# Mutating a minibinder against an SCP-2 sterol transfer family protein

The target was an SCP-2 sterol transfer family protein from Larsenimonas, and the sequence used may be only one domain of it. The binding site was mostly helical, with smaller contributions from a strand and loops.

Target sequence: MKLRFVLWMLGQLLKRAWRRQPEFRDAVAEKGPLHFGIGLEDLSVARHYHLHADGVEAGEGLPISTQLELRFRDADAAVAFLKRPSPRHFREALMSHRLRVVGDVARLDTLQALLRYLRR

Starting binder, 87 residues: MSEADREAEREADRLEEELSKEVGDAKSMKEYVKKVMEFLEKQKGVSPKTKALVAKRYFYYGSFFGGEFDDPKAKEKLKRYLEKLAA

Predicted complex (target, then binder):
Amino acid sequence: MKLRFVLWMLGQLLKRAWRRQPEFRDAVAEKGPLHFGIGLEDLSVARHYHLHADGVEAGEGLPISTQLELRFRDADAAVAFLKRPSPRHFREALMSHRLRVVGDVARLDTLQALLRYLRR
Amino acid sequence: MSEADREAEREADRLEEELSKEVGDAKSMKEYVKKVMEFLEKQKGVSPKTKALVAKRYFYYGSFFGGEFDDPKAKEKLKRYLEKLAA
């Protein structure tokens, strides 16, 4: 329903983690930089996130510099996953074709490691 | 990125579309890895480069799964297969 809001909130959560968690800053410095995006297959709704040693930026769209993209078949699929992200939900979405991964798949390890800090 | 790299990526996308259907009912990492490897061995006229791209994608997808799919031996088998294709 409100995929734009959820994607915007993800950006705010990442920026908050940067500001409040020294361990997140250390992890980004060690494992990053990471430039990833999330959106719909037709790109009608999409945002990108850049995690790096100096901070977190976020914006609309999926620029060519994006290393890794999570593209969802439709907004319902995207919201359902983003409300309760987990390894099981990732597997289910991917195997059912509701989610497609585009780009440098090796960065999935980095993404998984960094997203763990958002559980607070 | 060269045009040859773009063509390999497009071919890998096509294969992934079909392979995802094959692995969709996998219940363990061992079964998942078996399906990936068997699918790629059946592909006729597909370069080792393209097969390596697909194997790499499914290796990293599987590393993200966790839970009952957390099977280091099965993951290592797929990693070795990927390395053989890329050699």
């Amino acid at each position: 329903m409100k995929l734009r809001f959820v994607l915007w909130m993800l950006g705010q959560l990442l920026k908050r983690a940067w500001r409040r968690q020294p361990e997140f800053r250390d992890a980004v410095a060690e494992k990053g930089p990471l430039h990833f995006g999330i959106g719909l297959e037709d790109l009608s709704v999409a945002r990108h996130y850049h995690l790096h040693a100096d901070g977190v930026e976020a914006g609309e769209g999926l620029p060519i510099s994006t290393q890794l993209e999570l593209r969802f078949r439709d907004a319902d699929a995207a919201v359902a996953f983003l409300k309760r992200p987990s390894p099981r939900h990732f597997r289910e979405a991917l195997m059912s074709h509701r989610l497609r991964v585009v780009g440098d798949v090796a960065r999935l390890d980095t993404l998984q490691a960094l997203l763990r800090y958002l559980r607070r | 990125m060269s045009e040859a790299d773009r063509e390999a990526e497009r071919e890998a996308d096509r294969l992934e579309e079909e392979l995802s259907k094959e692995v969709g009912d996998a219940k363990s990492m061992k079964e998942y890895v078996k399906k990936v490897m068997e699918f790629l061995e059946k592909q006729k006229g597909v370069s080792p480069k393209t097969k390596a791209l697909v194997a790499k994608r499914y290796f990293y997808y599987g590393s993200f799964f966790g839970g009952e799919f957390d099977d280091p031996k099965a993951k290592e088998k797929l990693k070795r297969y990927l390395e053989k294709l890329a050699a």

The binder's third helix lay across the site. Its K56 and R57 rested on target V105, while Y60, Y61, F64 and F65 covered a patch including target F90, L94, V101, A106 and L108. Binder S63 hydrogen-bonded to target D109. Binder Y32, in the second helix, met target M95, and F69, in a loop, met target R91.

All structures and binding effects here were predicted by computation, and none was measured. Each design added one mutation to the running best, which was initially the starting binder.

## Design 1: E17→Q

Benchmarked against the running best, the E17→Q variant ranked higher for predicted binding. This residue in the binder's first helix only grazed target H97, both before and after. The mutation removed a negative charge while keeping the side chain's size, but the contacts did not explain the gain. Q17 was carried forward.

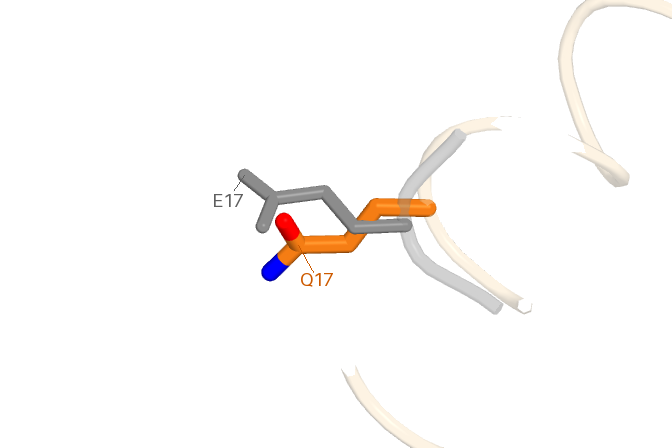
E17→Q, with the old side chain gray and the new one orange; target residues, blue in these close-ups, are too distant to be drawn here. Dashes in these pictures mark polar contacts in a single prediction; the description keeps to bonds found in a majority of the models.

## Design 2: F65→V

The binder with F65→V was predicted to underperform the running best. In the third helix, F65 had packed against target F90 and R91, whereas valine touched P87 instead. A short, branched side chain probably could not replace a ring that reached both an aromatic neighbor and the long stem of an arginine. F65 was kept.

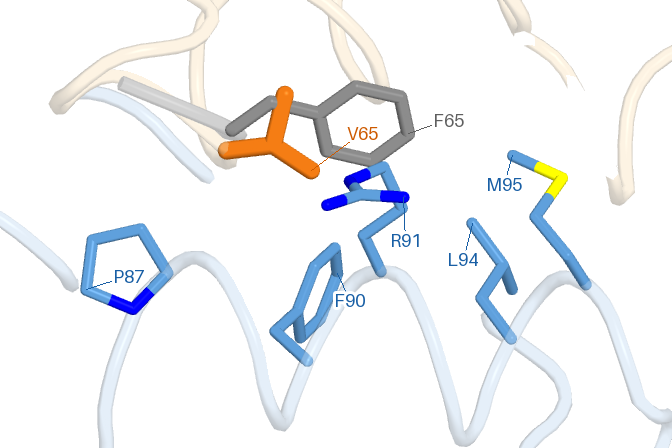
F65→V with target P87, F90, R91, L94 and M95.

## Design 3: Y61→D

Y61→D was predicted to make the binder far less potent at binding the target than the running best. The third-helix tyrosine had rested on target L94, V101 and L108, and the variant could not be placed reliably. Aspartate likely removed the cover from these hydrophobic residues and put a charge where it would be costly to bury.

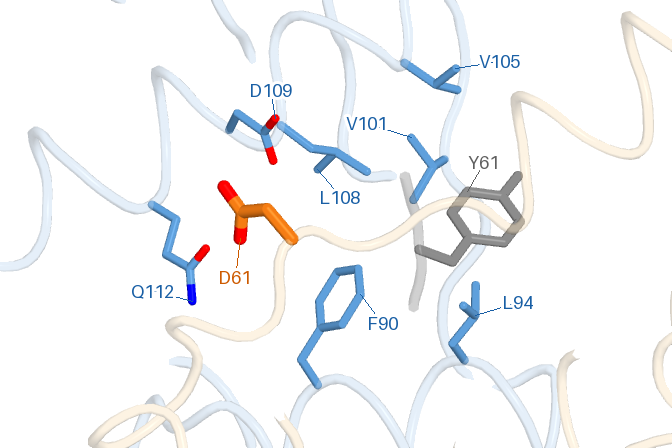
Y61→D laid onto the earlier design's pose, with target L94, V101 and L108 among the residues drawn.

## Design 4: K56→G

Against the running best, the K56→G variant ranked far lower for predicted binding. K56, in the third helix, had leaned on target V105, and with glycine no dependable binding arrangement emerged. Lysine's hydrocarbon stem can serve as a packing surface, so deleting it may have cost that contact. Glycine also tends to loosen helices.

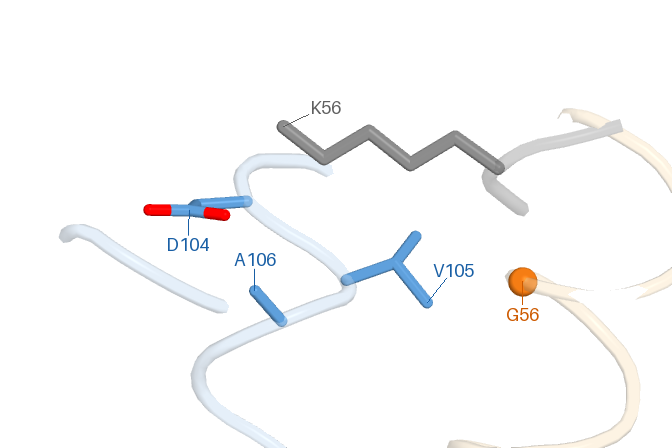
K56→G with target D104, V105 and A106.

## Design 5: K56→D

The binder with K56→D fell far short of the running best in predicted binding. Its position on the target was uncertain. Aspartate offered little hydrocarbon to replace lysine's contact with target V105, and its negative charge may have been unwelcome near target D104.

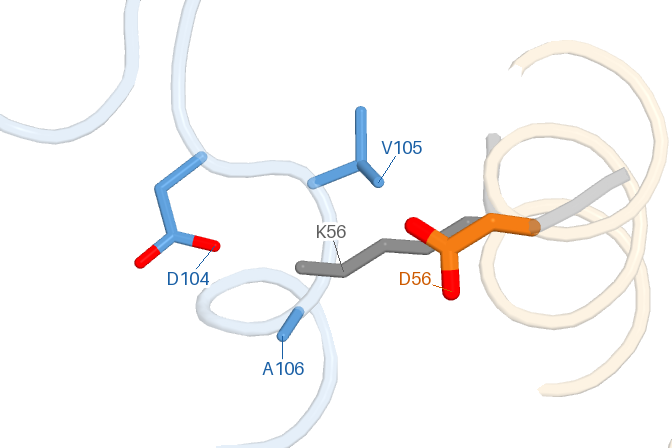
K56→D beside target D104, V105 and A106.

## Design 6: K56→A

K56→A left the binder with far weaker predicted binding than the running best. Again, no convincing complex was modelled. Alanine is neutral and favors helices, so neither flexibility nor charge repulsion could explain all the losses here. Every replacement lacked lysine's reach toward target V105 and its positive charge, and either could have mattered. K56 stayed.

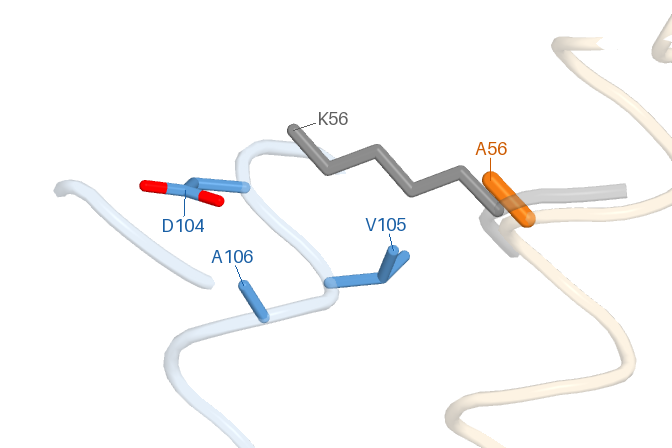
K56→A next to target D104, V105 and A106.

## Design 7: F65→E

Compared with the running best, the F65→E variant ranked far lower for predicted binding. The ring had lain against target F90 and R91, and the glutamate variant had no trustworthy placement. Although glutamate can pair with arginine, that possibility apparently did not make up for the lost aromatic surface.

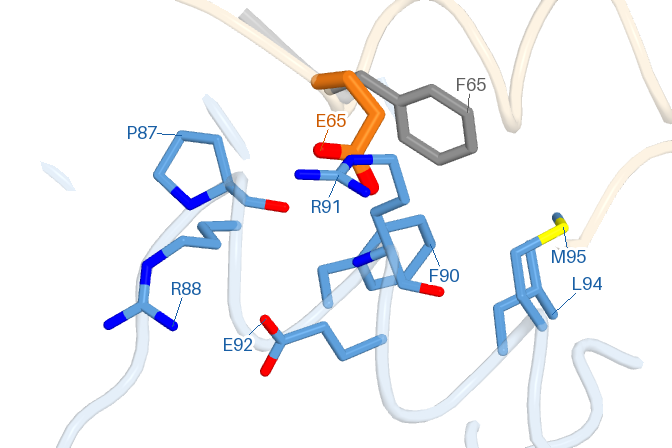
F65→E laid onto the earlier design's pose, with target F90, R91 and L94 among the residues drawn.

## Design 8: F69→Q

The binder with F69→Q was expected to bind less well than the running best. The loop phenylalanine had packed on target R91, but glutamine made no lasting target contact. Elsewhere, binder Y58 gained contact with target M95 and binder F64 with target P87, while binder F65 lost target F90. The ring at 69 may therefore have helped seat the neighboring helix. F69 was retained.

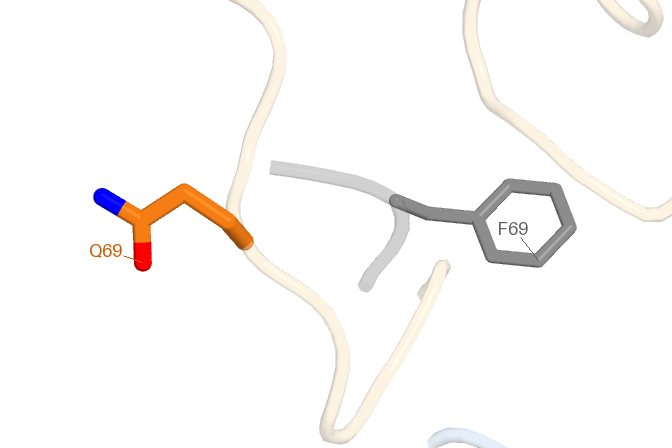
F69→Q, with the old binder laid onto the new pose and no target residue close enough to be drawn.

## Design 9: F64→R

F64→R was predicted to render the binder far less potent than the running best. In the third helix, F64 had sat against target F90, L108 and Q112. With arginine, the binding arrangement became unreliable, plausibly because a long, charged side chain suited this largely nonpolar spot poorly.

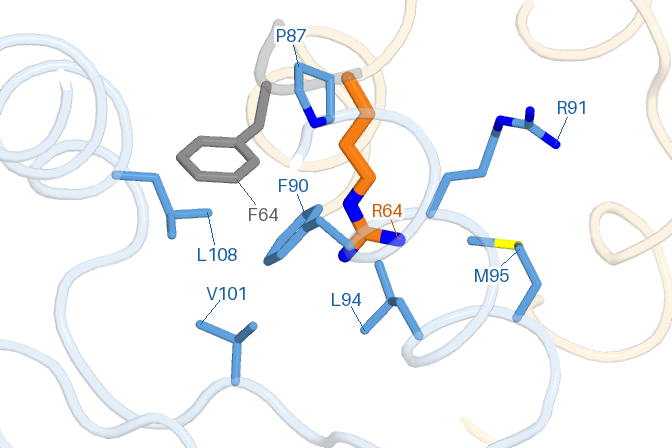
F64→R laid onto the earlier design's pose, with target F90, L94 and L108 among the residues drawn.

## Design 10: F64→L

Benchmarked against the running best, the F64→L variant ranked higher for predicted binding. Leucine kept phenylalanine's contacts with target F90, L108 and Q112, so an aromatic ring was not required here. Binder E68 also formed a salt bridge with target R91. The smaller hydrophobic side chain may have let the surfaces settle together more comfortably. L64 joined Q17 in the running best.

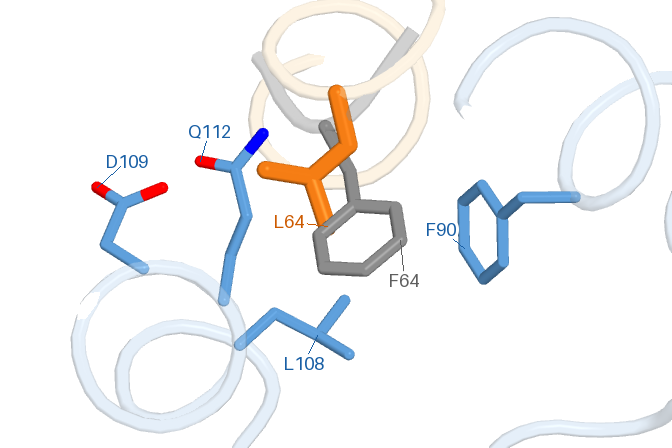
F64→L with target F90, L108, D109 and Q112.

## Design 11: Y60→M

The binder with Y60→M was predicted to trail the running best by a wide margin. Y60, in the third helix, had spanned target V105, A106 and D109, and the methionine variant could not be positioned with confidence. Hydrophobicity alone seemed insufficient, since a flexible chain supplies neither tyrosine's flat face nor its hydroxyl.

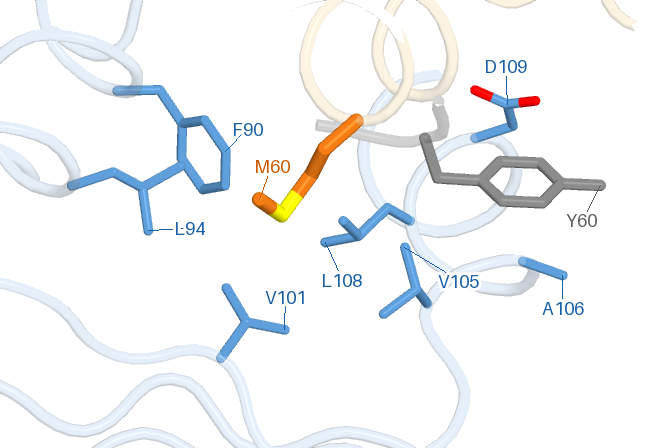
Y60→M with target V105, A106 and D109 among the residues drawn.

## Design 12: Y60→D

With Y60→D, predicted binding was far weaker than for the running best. No reliable complex emerged. Like methionine, aspartate lacked the ring that had covered target V105 and A106, and it may also have repelled target D109. Y60 remained.

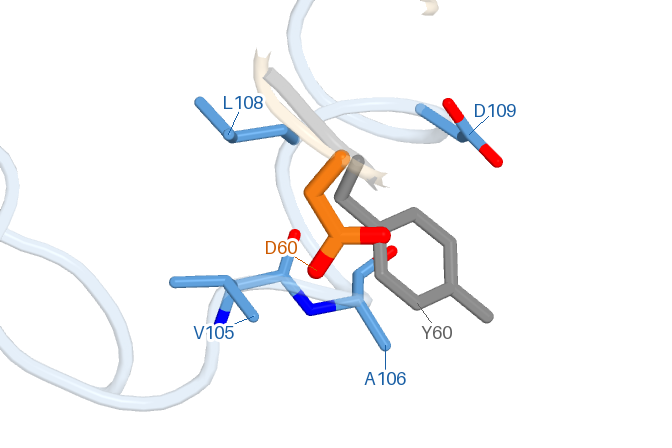
Y60→D laid onto the earlier design's pose, with target V105, A106, L108 and D109.

## Design 13: Y58→H

Set against the running best, the Y58→H variant ranked far lower for predicted binding. This third-helix tyrosine had only brushed target M95, yet histidine left the binder's placement in doubt. So slight a contact did not explain the loss. Y58 may instead have supported the binder's own fold, and it was kept.

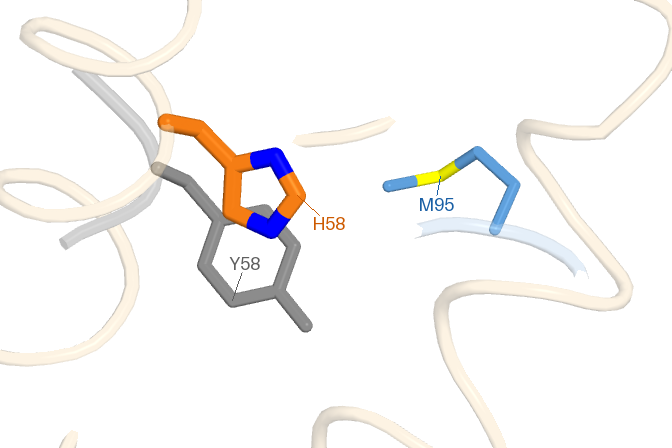
Y58→H with target M95.

## Design 14: F65→M

The binder with F65→M was predicted to underperform the running best severely. F65 now packed on target F90, R91 and L94, whereas methionine gave no credible binding arrangement. Being longer than valine and similarly hydrophobic did not help, which suggested that the ring's flat, rigid shape mattered.

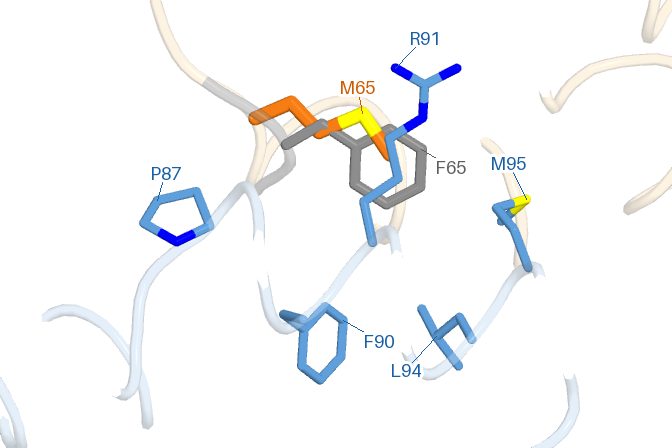
F65→M with target P87, F90, R91, L94 and M95.

## Design 15: G24→K

G24→K was predicted to make the binder more potent at binding the target than the running best. Glycine in the first helix had scarcely reached target M95, but lysine packed against it. Its stem probably added nonpolar contact at the edge of the site, and replacing glycine may have steadied the helix. The gain came despite the loss of the salt bridge between binder E68 and target R91. K24 was carried forward with Q17 and L64.

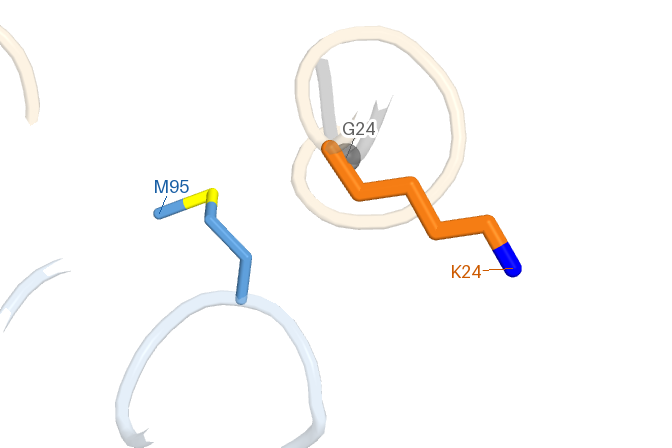
G24→K with target M95.

## Design 16: F65→P

Relative to the running best, the F65→P variant ranked far lower for predicted binding. It had no dependable position on the target. Like the other replacements here, proline removed the aromatic face presented to target F90, R91 and L94, and it probably distorted the helix as well.

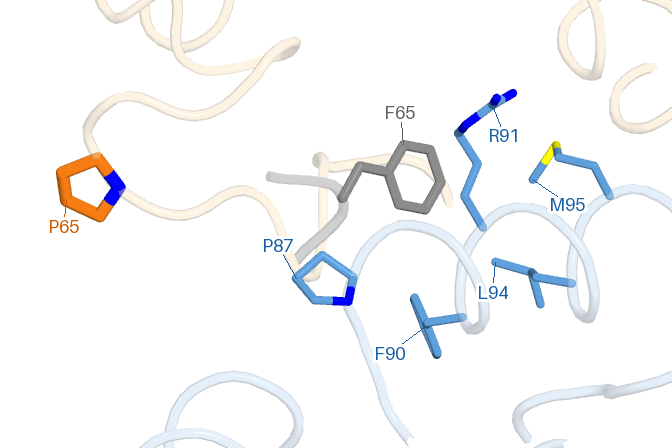
F65→P laid onto the earlier design's pose, with target P87, F90, R91, L94 and M95.

## Design 17: L64→Y

The binder with L64→Y lagged far behind the running best in predicted binding. Tyrosine still packed on target L108 and Q112 and added a hydrogen bond to the L108 backbone, but it lost leucine's contact with target F90. Binder K56 also came away from target V105, and binder F65 from target L94. Since phenylalanine had been tolerated here, accommodating the hydroxyl may have shifted the helix, costing more packing than the hydrogen bond repaid. L64 stayed.

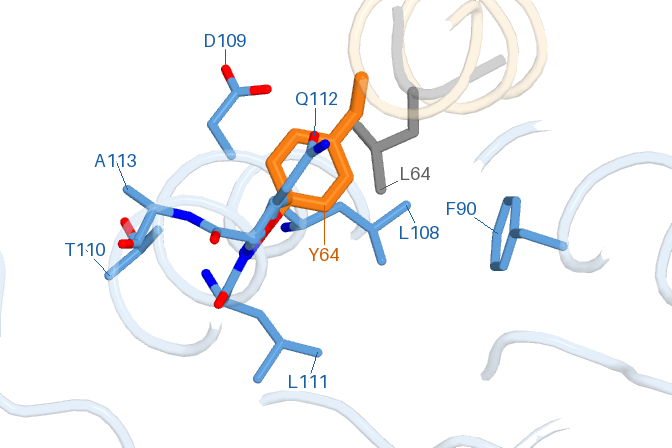
L64→Y with target F90, L108 and Q112 among the residues drawn.

## The best design

The best design combined E17→Q, G24→K and F64→L. Its predicted binding was far better than that of the starting binder, and its interface was modelled with confidence.

Final binder: MSEADREAEREADRLEQELSKEVKDAKSMKEYVKKVMEFLEKQKGVSPKTKALVAKRYFYYGSLFGGEFDDPKAKEKLKRYLEKLAA

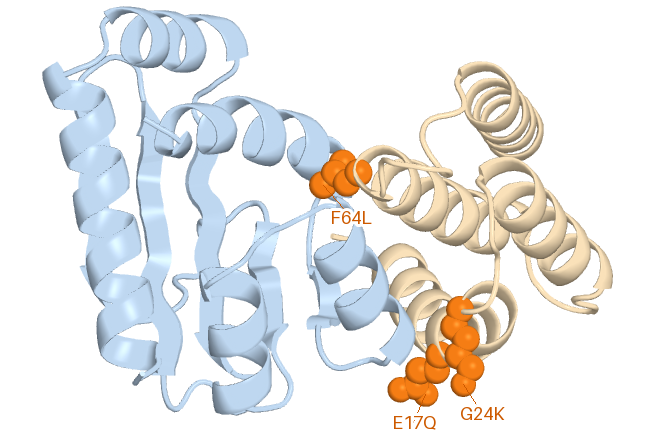
The whole final complex, with the target pale blue, the binder pale orange and side chains that differ from the start shown as orange spheres.

## What this target wants from a binder

The predictions favored an interface carried by the binder's third helix, with tyrosine at 60 over target V105, A106 and D109, tyrosine at 61 over target L94, V101 and L108, and phenylalanine at 65 against target F90, R91 and L94. Position 64, facing target F90, L108 and Q112, favored a nonpolar side chain, with leucine ahead of phenylalanine.

Around this core, the predictions favored lysine at 56 on target V105, phenylalanine at 69 on target R91, and lysine at 24, which joined binder S20 and V23 on target M95. Glutamine at 17 and tyrosine at 58 were preferred for reasons the contacts left open. Binder R57 on target V105 and the hydrogen bond from binder S63 to target D109 were present in both the starting and final designs but were never tested.

The predictions argued against shortening K56, replacing the rings at 60, 61, 65 or 69, and putting charges into the hydrophobic core of the interface. At 64, they also disfavored trading established packing for a new hydrogen bond.